# Fitting a minibinder to the strands and loops of signal peptidase I

How does a small protein hold on to a surface that is part grease and part charge? This site on signal peptidase I from Neisseriaceae is built mostly of strands and loops, with nonpolar side chains lying close to acids, bases and backbone polar groups. Covering the nonpolar parts is generally favorable, but any polar group cut off from water needs a new partner.

The target sequence is: MKHFDFSRKRLLTGFILGLVLIAVKTGYDHAYPNRKLLVGKQVMSCLPWDFYYWDSDRPAGEIKRNDLLIFPARKMQPVIKDGEKIVKMAAGLPGDKVTIRDGIVSINGSVIGDMAYGAKSFSKPMNYWDKEYVLQPNEIFVFGTEYNSYDSRYWGAYPMDLVDGHVSVLF

The starting minibinder, 63 residues long, is: SEKYAEVYRPPLKGGRVTVIIAVYDKEDINDDDAEPLSPLQITGPLDEEYIRRLVERVLKFAQ

Co-folded model of the target and the binder:
């Protein structure tokens, strides 16, 4: 085993520098939590892409229709653990009319999906989720194109102010 | 008015398919710029019977 250059001053300097580097990294991650490359297991997505860039420079008040949003799961148990990061499209914005009728989901009269998977999976009739409503301020309708996407068609609107940011598809 | 549906499904891979159902007004059948009334896209292990029933439900909804 090699003899270390054992100097109290050098050991304290190295320890302090290590603590400073940890603090800087921790502060950077805290200040910029939404600036990272997202890969498969870091987000739950019902979209055809595996790689995203998380861009926090577009705050929630700038959500446009069909933007890809990243947000924490809430009130989705047991299907999705609370706090898990989710990527879905913003299919509905405040003022949009959501109609779910006889297993068909539409927004402003435009059909975007159906309820058949949920009806089978939860053993419910096709009209179980029948509802018509207008998205209120701070409400969005999030949606995925996968047949088993668990989104606003089942659990309703998501609060806009809880959206973490936007994502862009890399590939 | 009368409606019709166009169903697009790219070649199947691994038992999965992406199905796009676009509903048009019959009056727009020759209008290449017509926007569909009820465009729908769904991806998954979808069989022919499910797709047929889905098209029927979408057309009924569009009435």

The binder meets the site mainly with its third strand, its helix and nearby loops. Each round makes one edit to the parent, the best design so far. All structures and outcomes here are computed predictions, not laboratory measurements.

## The third strand and its surroundings

Suppose someone swaps in T43I, on the binder's third strand. Would that be an upgrade for binding? No, the prediction is a large downgrade. Thr43 hydrogen-bonds through its backbone to the backbone of the target's Thr145 and Tyr147, and rests against Glu146. With isoleucine, the binder cannot be placed reliably. Isoleucine has the same backbone groups, so the cause may be the lost hydroxyl or the added bulk.

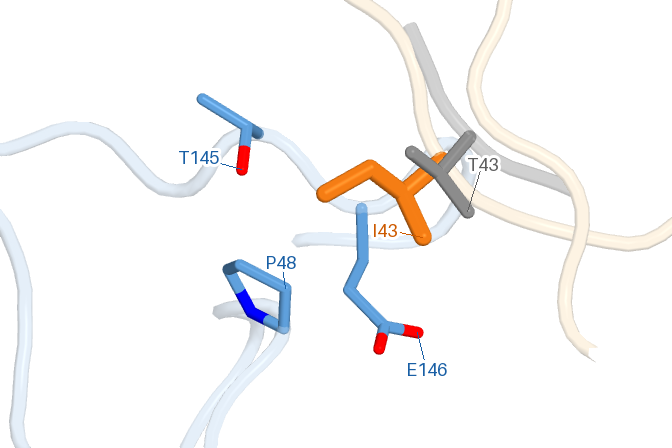
T43I beside the target's Pro48, Thr145 and Glu146, with the old side chain in gray, the new one in orange and target residues in blue. These views use one predicted model apiece and draw its polar contacts as dashes; the description keeps to bonds found in a majority of the models.

Consider N30D, in a binder loop. Does it raise, lower or preserve binding? It preserves predicted binding. Neither asparagine nor aspartate keeps a lasting contact with the target, so the new charge probably has little to act on. The parent stays.

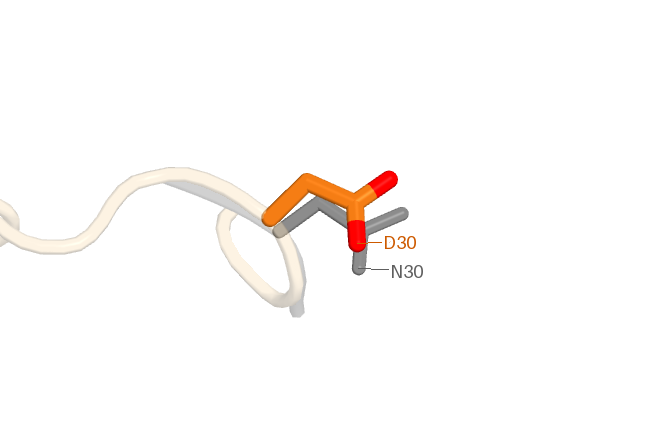
N30D, with no target residue near enough to be drawn.

Gain, loss or no change from F61Y, on the binder's helix? Essentially no change is predicted. Phe61 lies against the target's Arg101, Ile104, Ser106 and Val111. Tyrosine gives up the Arg101 contact, keeps the others and adds a hydrogen bond to Ser106. That bond may only repay the cost of taking the hydroxyl out of water, and the edit is not kept.

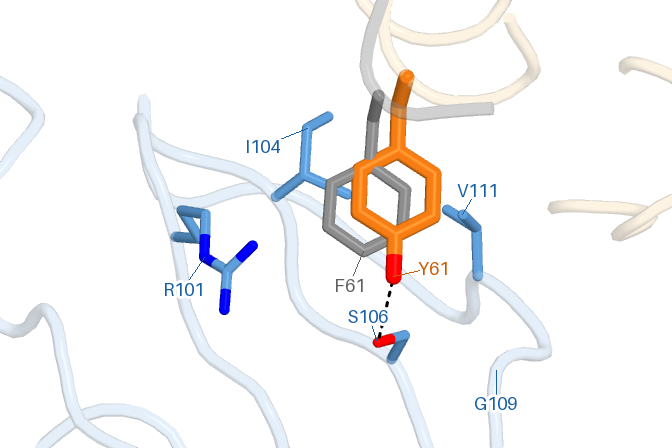
F61Y among the target's Arg101, Ile104, Ser106, Gly109 and Val111.

Does P39I, on the third strand, give better affinity than the parent has? Yes, far better predicted affinity, and this design becomes the parent. Pro39 only grazes the target's Ser110, Val111 and Ile112, and isoleucine is similarly light on Leu11, Val111 and Ile112. The binder shifts, however, and its Phe61 now reaches the target's Thr99. Since proline restricts the backbone and lacks an amide hydrogen, while isoleucine favors strands, the benefit plausibly comes from a better-shaped strand.

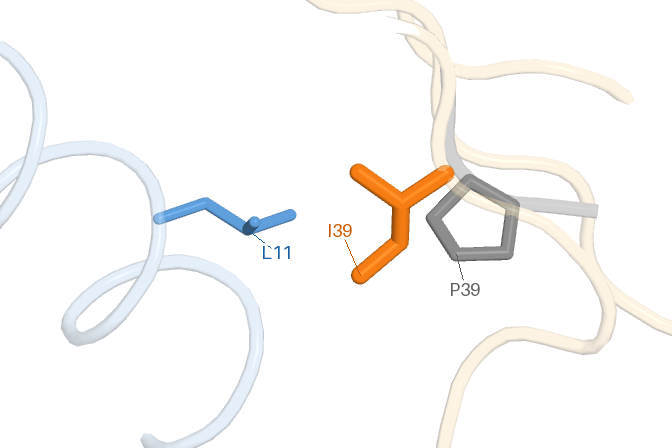
P39I near the target's Leu11, with the old binder laid onto the new pose.

## The face of the helix

Does F61A make the association less stable? No, modelled stability is about the same, and the parent stays. The binder's Phe61 spans the target's Thr99, Arg101, Ile104, Ser106 and Val111, whereas alanine reaches only Ile104. The binder's Leu40 also loses touch with the target's Val111. With both tyrosine and alanine tolerated, this ring seems to contribute less than its broad footprint suggests.

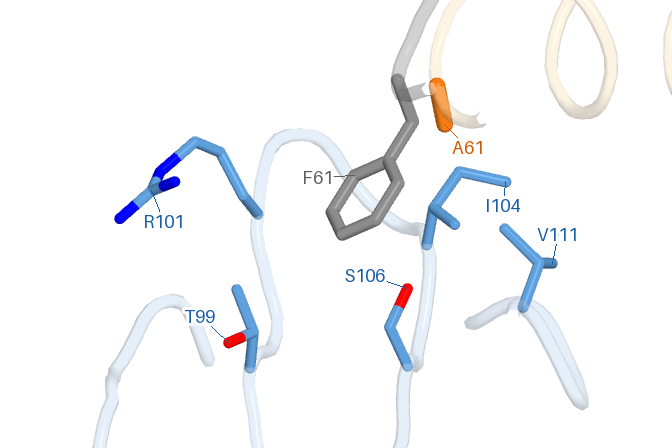
F61A with the target's Thr99, Arg101, Ile104, Ser106 and Val111.

What happens to binding when the helix carries Y50F? It is predicted to deteriorate sharply. The binder's Tyr50 hydrogen-bonds to the target's Asp114, and with phenylalanine no dependable arrangement of the complex emerges. The edit removes only a hydroxyl, a good donor to a carboxylate, which suggests that this bond helps fix the helix in place.

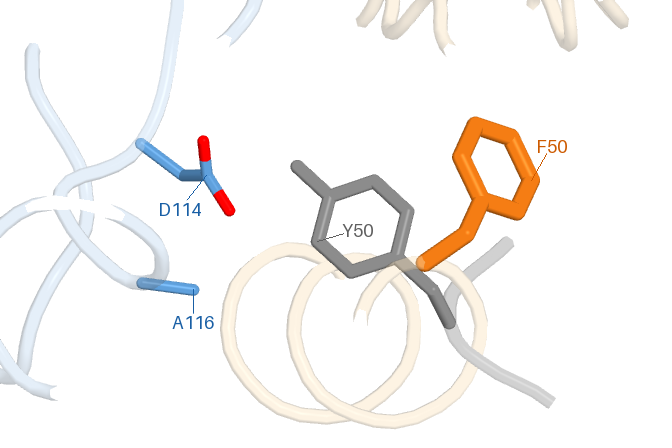
Y50F laid onto the parent's pose, beside the target's Asp114 and Ala116.

## The binder's loops

Suppose the edit is D32Q. Would that be an upgrade? No, the prediction is more of a wash. The binder's Asp32 touches Lys2, near the start of the target chain. Glutamine holds no steady contact, and the binder shifts. Apparently neither that contact nor the negative charge counts for much.

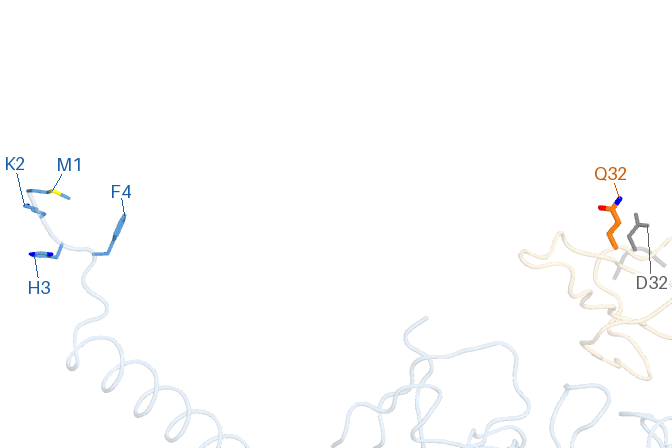
D32Q near the target's Met1, Lys2, His3 and Phe4.

Consider A34D, a little further along. Does it raise, lower or preserve binding? Computed binding is preserved. The backbone of the binder's Ala34 hydrogen-bonds to the target's Ser7, while aspartate finds no lasting partner. This link to the start of the target also looks dispensable.

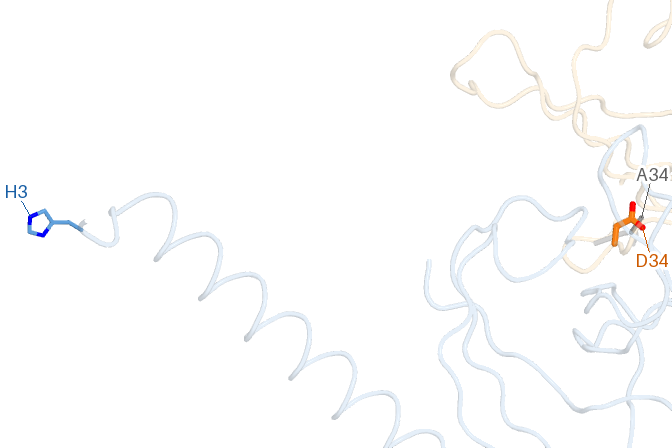
A34D near the target's His3.

Gain, loss or no change from D31E? No real change is expected. The edit keeps the charge and lengthens the side chain by one carbon, but neither version of this loop residue steadily engages the target.

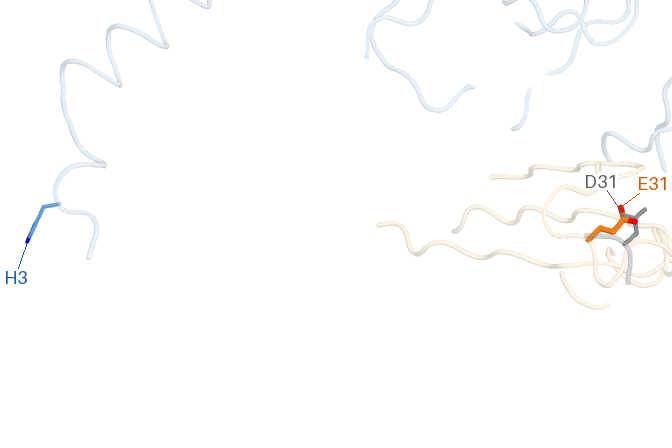
D31E with the target's His3.

Does R16K, in another loop, give better affinity than the parent has? No, predicted affinity is about equal. The binder's Arg16 forms a salt bridge with the target's Glu146, and lysine, also positive, keeps the bridge although the pose moves. None of these loop edits is carried forward.

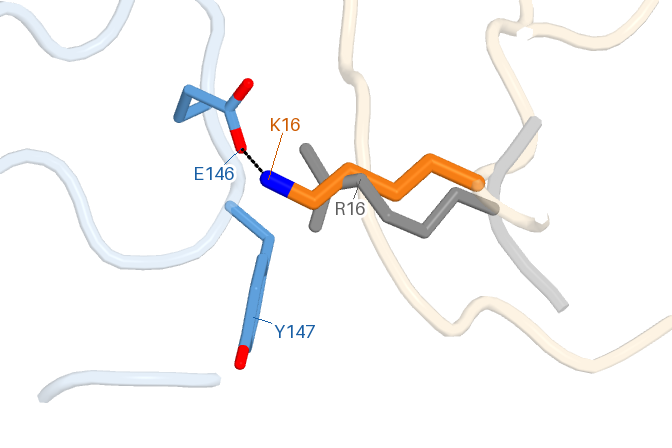
R16K beside the target's Glu146 and Tyr147.

## Along the strand and into the next loop

Does L40F, on the third strand, make the association less stable? No, the modelled association becomes more stable, and this design is the new parent. Leucine and phenylalanine both lie on the target's Val111, Ile112 and Gly113. The binder resettles, and its Tyr50 gains contact with the target's Ala116. Glycine leaves the target's backbone uncovered, and a flat ring may cover such a stretch better than a branched chain does.

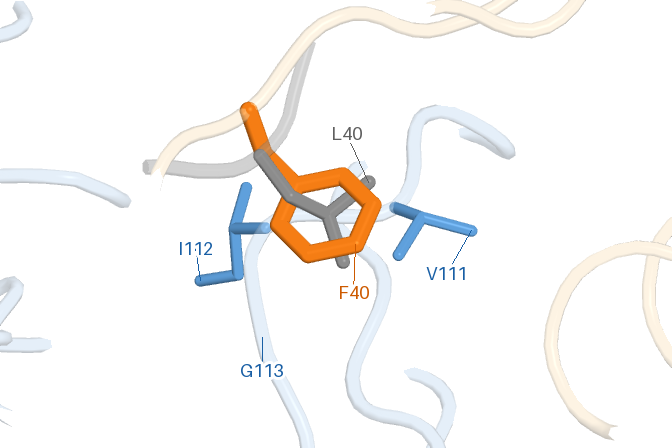
L40F against the target's Val111, Ile112 and Gly113.

What happens when the loop after that strand carries L46W? Predicted binding deteriorates greatly. The parent's Leu46 only brushes the target's Tyr147, whereas tryptophan packs against it. The added contact does not explain the loss, though the large indole may be hard for the loop to accommodate.

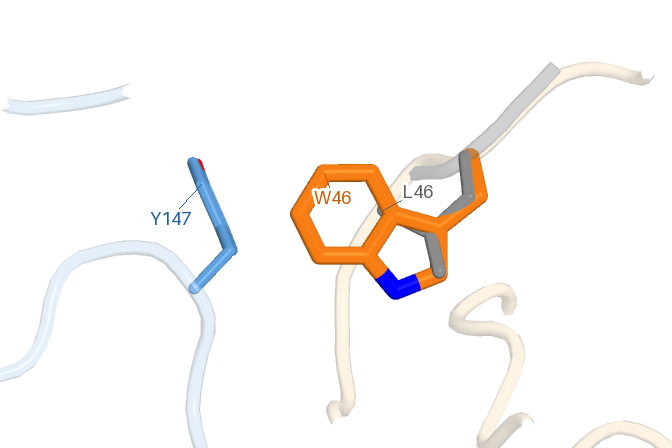
L46W beside the target's Tyr147.

Suppose someone swaps in L37R, early in the third strand. Would that be an upgrade? No, it is a predicted downgrade. Both residues just skim the target's Ser110, so the contacts offer no clear reason. Perhaps leucine helps support the binder's own strand in a way that a flexible, charged side chain cannot.

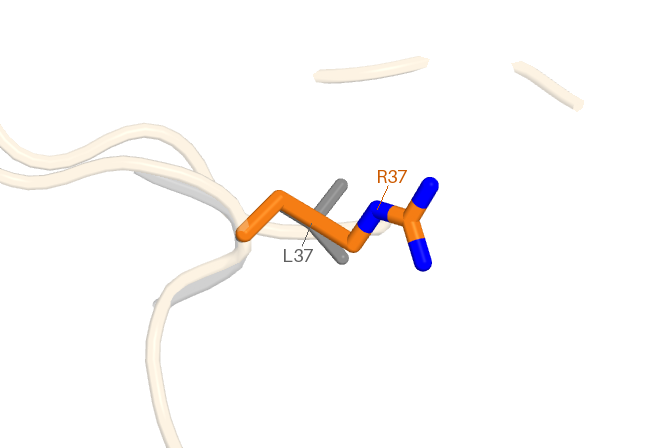
L37R, with no target residue close enough to appear.

Consider I42Y, on the same strand. Does it raise, lower or preserve binding? It lowers predicted binding by a wide margin. The binder's Ile42 sits against the target's Tyr147, and the tyrosine variant has no convincing placement. A compact nonpolar side chain probably fits here in a way that a longer ring with a polar tip does not. The parent keeps Leu37, Ile42 and Leu46.

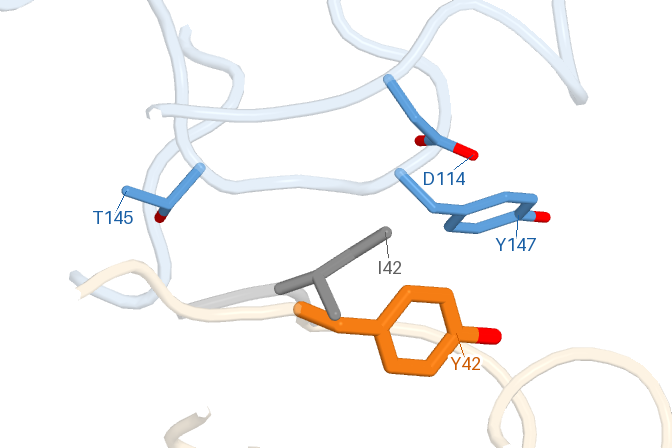
I42Y among the target's Asp114, Thr145 and Tyr147.

## The end of the helix

Gain, loss or no change from A62Q? A predicted gain, and the edit passes into the parent. The binder's Ala62 has no steady contact with the target. Glutamine hydrogen-bonds to the backbone of the target's Gly109 and leans on Val111. It seems well matched to this mixed surface, with the length to reach a nonpolar neighbor and an amide for the backbone.

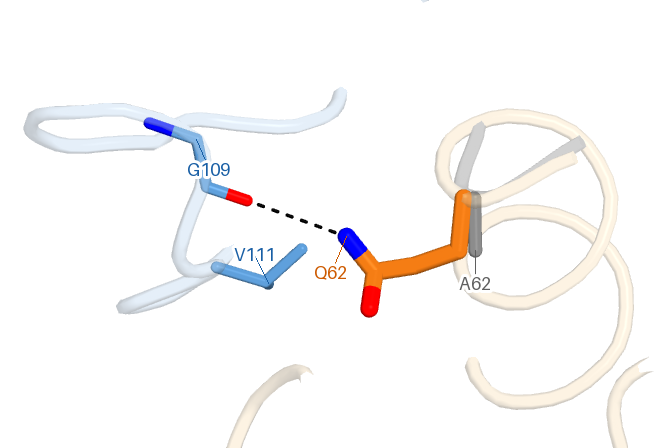
A62Q with the target's Gly109 and Val111.

Does V58F, one helical turn earlier, give better affinity than the parent has? No, computed affinity is far poorer, and valine stays. The binder's Val58 nestles against the target's Val111, while the phenylalanine variant cannot be positioned with confidence. The likely difficulty is space, since a ring where valine already makes contact could push the helix away.

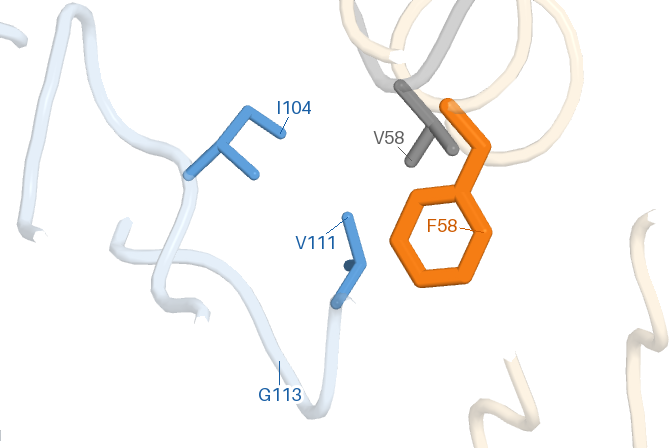
V58F near the target's Ile104, Val111 and Gly113.

## Around the target's Glu146 and Tyr147

Does G44H, at the end of the third strand, make the association less stable? Yes, it is predicted to be much less stable. The binder's Gly44 lightly touches the target's Glu146 and Tyr147. Histidine presses on Tyr147, but the binder's Tyr50 loses its contact with the target's Ala116. Glycine may allow a bend or a close approach that histidine hinders.

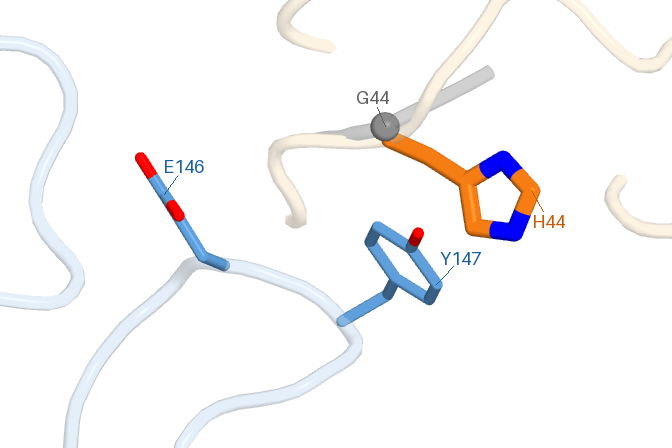
G44H beside the target's Glu146 and Tyr147.

What happens when the adjoining loop carries P45I? Binding is expected to stay level, and the parent is retained. Pro45 rests on the target's Tyr147, and isoleucine makes no lasting contact. Meanwhile the binder's Leu46 and Tyr50 settle against that same tyrosine, and Tyr50 also packs against the target's Asp114. These neighbors may make up for what is lost.

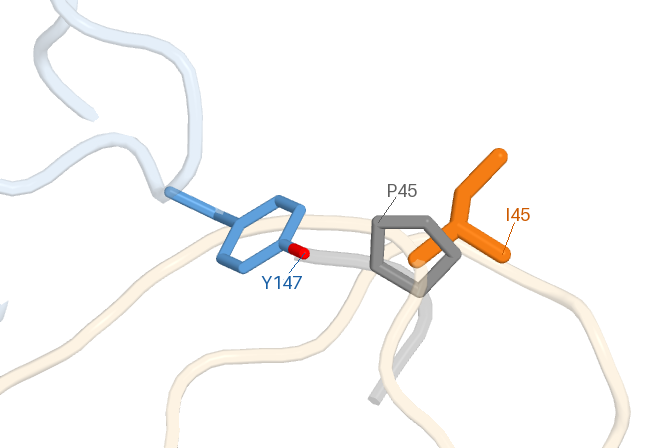
P45I near the target's Tyr147.

Suppose someone swaps in R16I. Would that be an upgrade? No, predicted binding is much the same, and the edit is not kept. Isoleucine gives up this loop position's salt bridge with the target's Glu146 and forms no steady contact in its place. Arginine, lysine and isoleucine all fare similarly, so the bridge probably adds little, as is common when water competes for the charges.

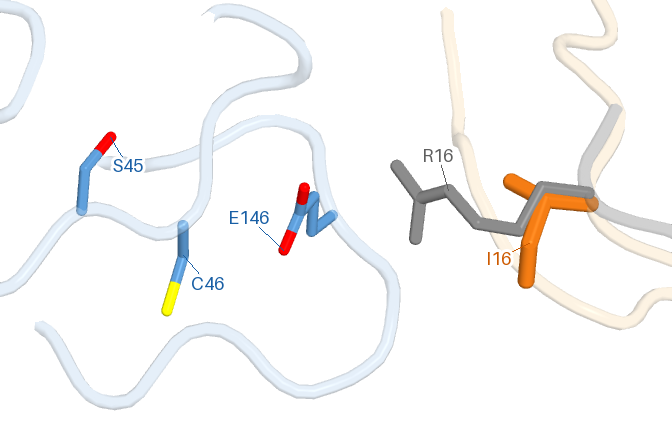
R16I with the target's Ser45, Cys46 and Glu146.

## The whole interface

The best design carries P39I, L40F and A62Q. It is predicted to bind far better than the starting design, and its interface is modelled with confidence.

Its sequence is: SEKYAEVYRPPLKGGRVTVIIAVYDKEDINDDDAEPLSIFQITGPLDEEYIRRLVERVLKFQQ

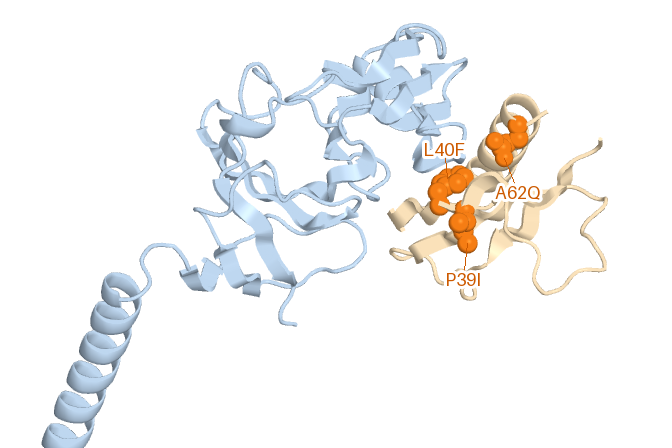
The final complex, with the target in pale blue, the binder in pale orange and the side chains that differ from the start as orange spheres.

So what does this target want from a binder? The predictions favor a strand that runs along the target's Ser110 to Gly113 and on to backbone hydrogen bonds with Thr145 and Tyr147. On that binder strand they favor isoleucine over proline at position 39, an aromatic ring at 40, a compact nonpolar side chain at 42, threonine at 43 and glycine at 44.

On the binder's helix, they favor a tyrosine at 50 to offer its hydroxyl to the target's Asp114, a small nonpolar residue at 58 against the target's Val111, and a glutamine at 62 that reaches the backbone of the target's Gly109. The binder's Leu54 and Arg57 also meet Asp114, the latter through a salt bridge, but no round tests them. Binder positions 16, 30, 31, 32, 34, 45 and 61 tolerate the edits tried, even where contacts disappear.

The predictions argue against large rings at binder positions 42, 44, 46 and 58, against arginine in place of Leu37, and against nonpolar replacements for Thr43 and Tyr50. They favor added size only at particular places, 39, 40 and 62, and a close fit left undisturbed at 42 to 44.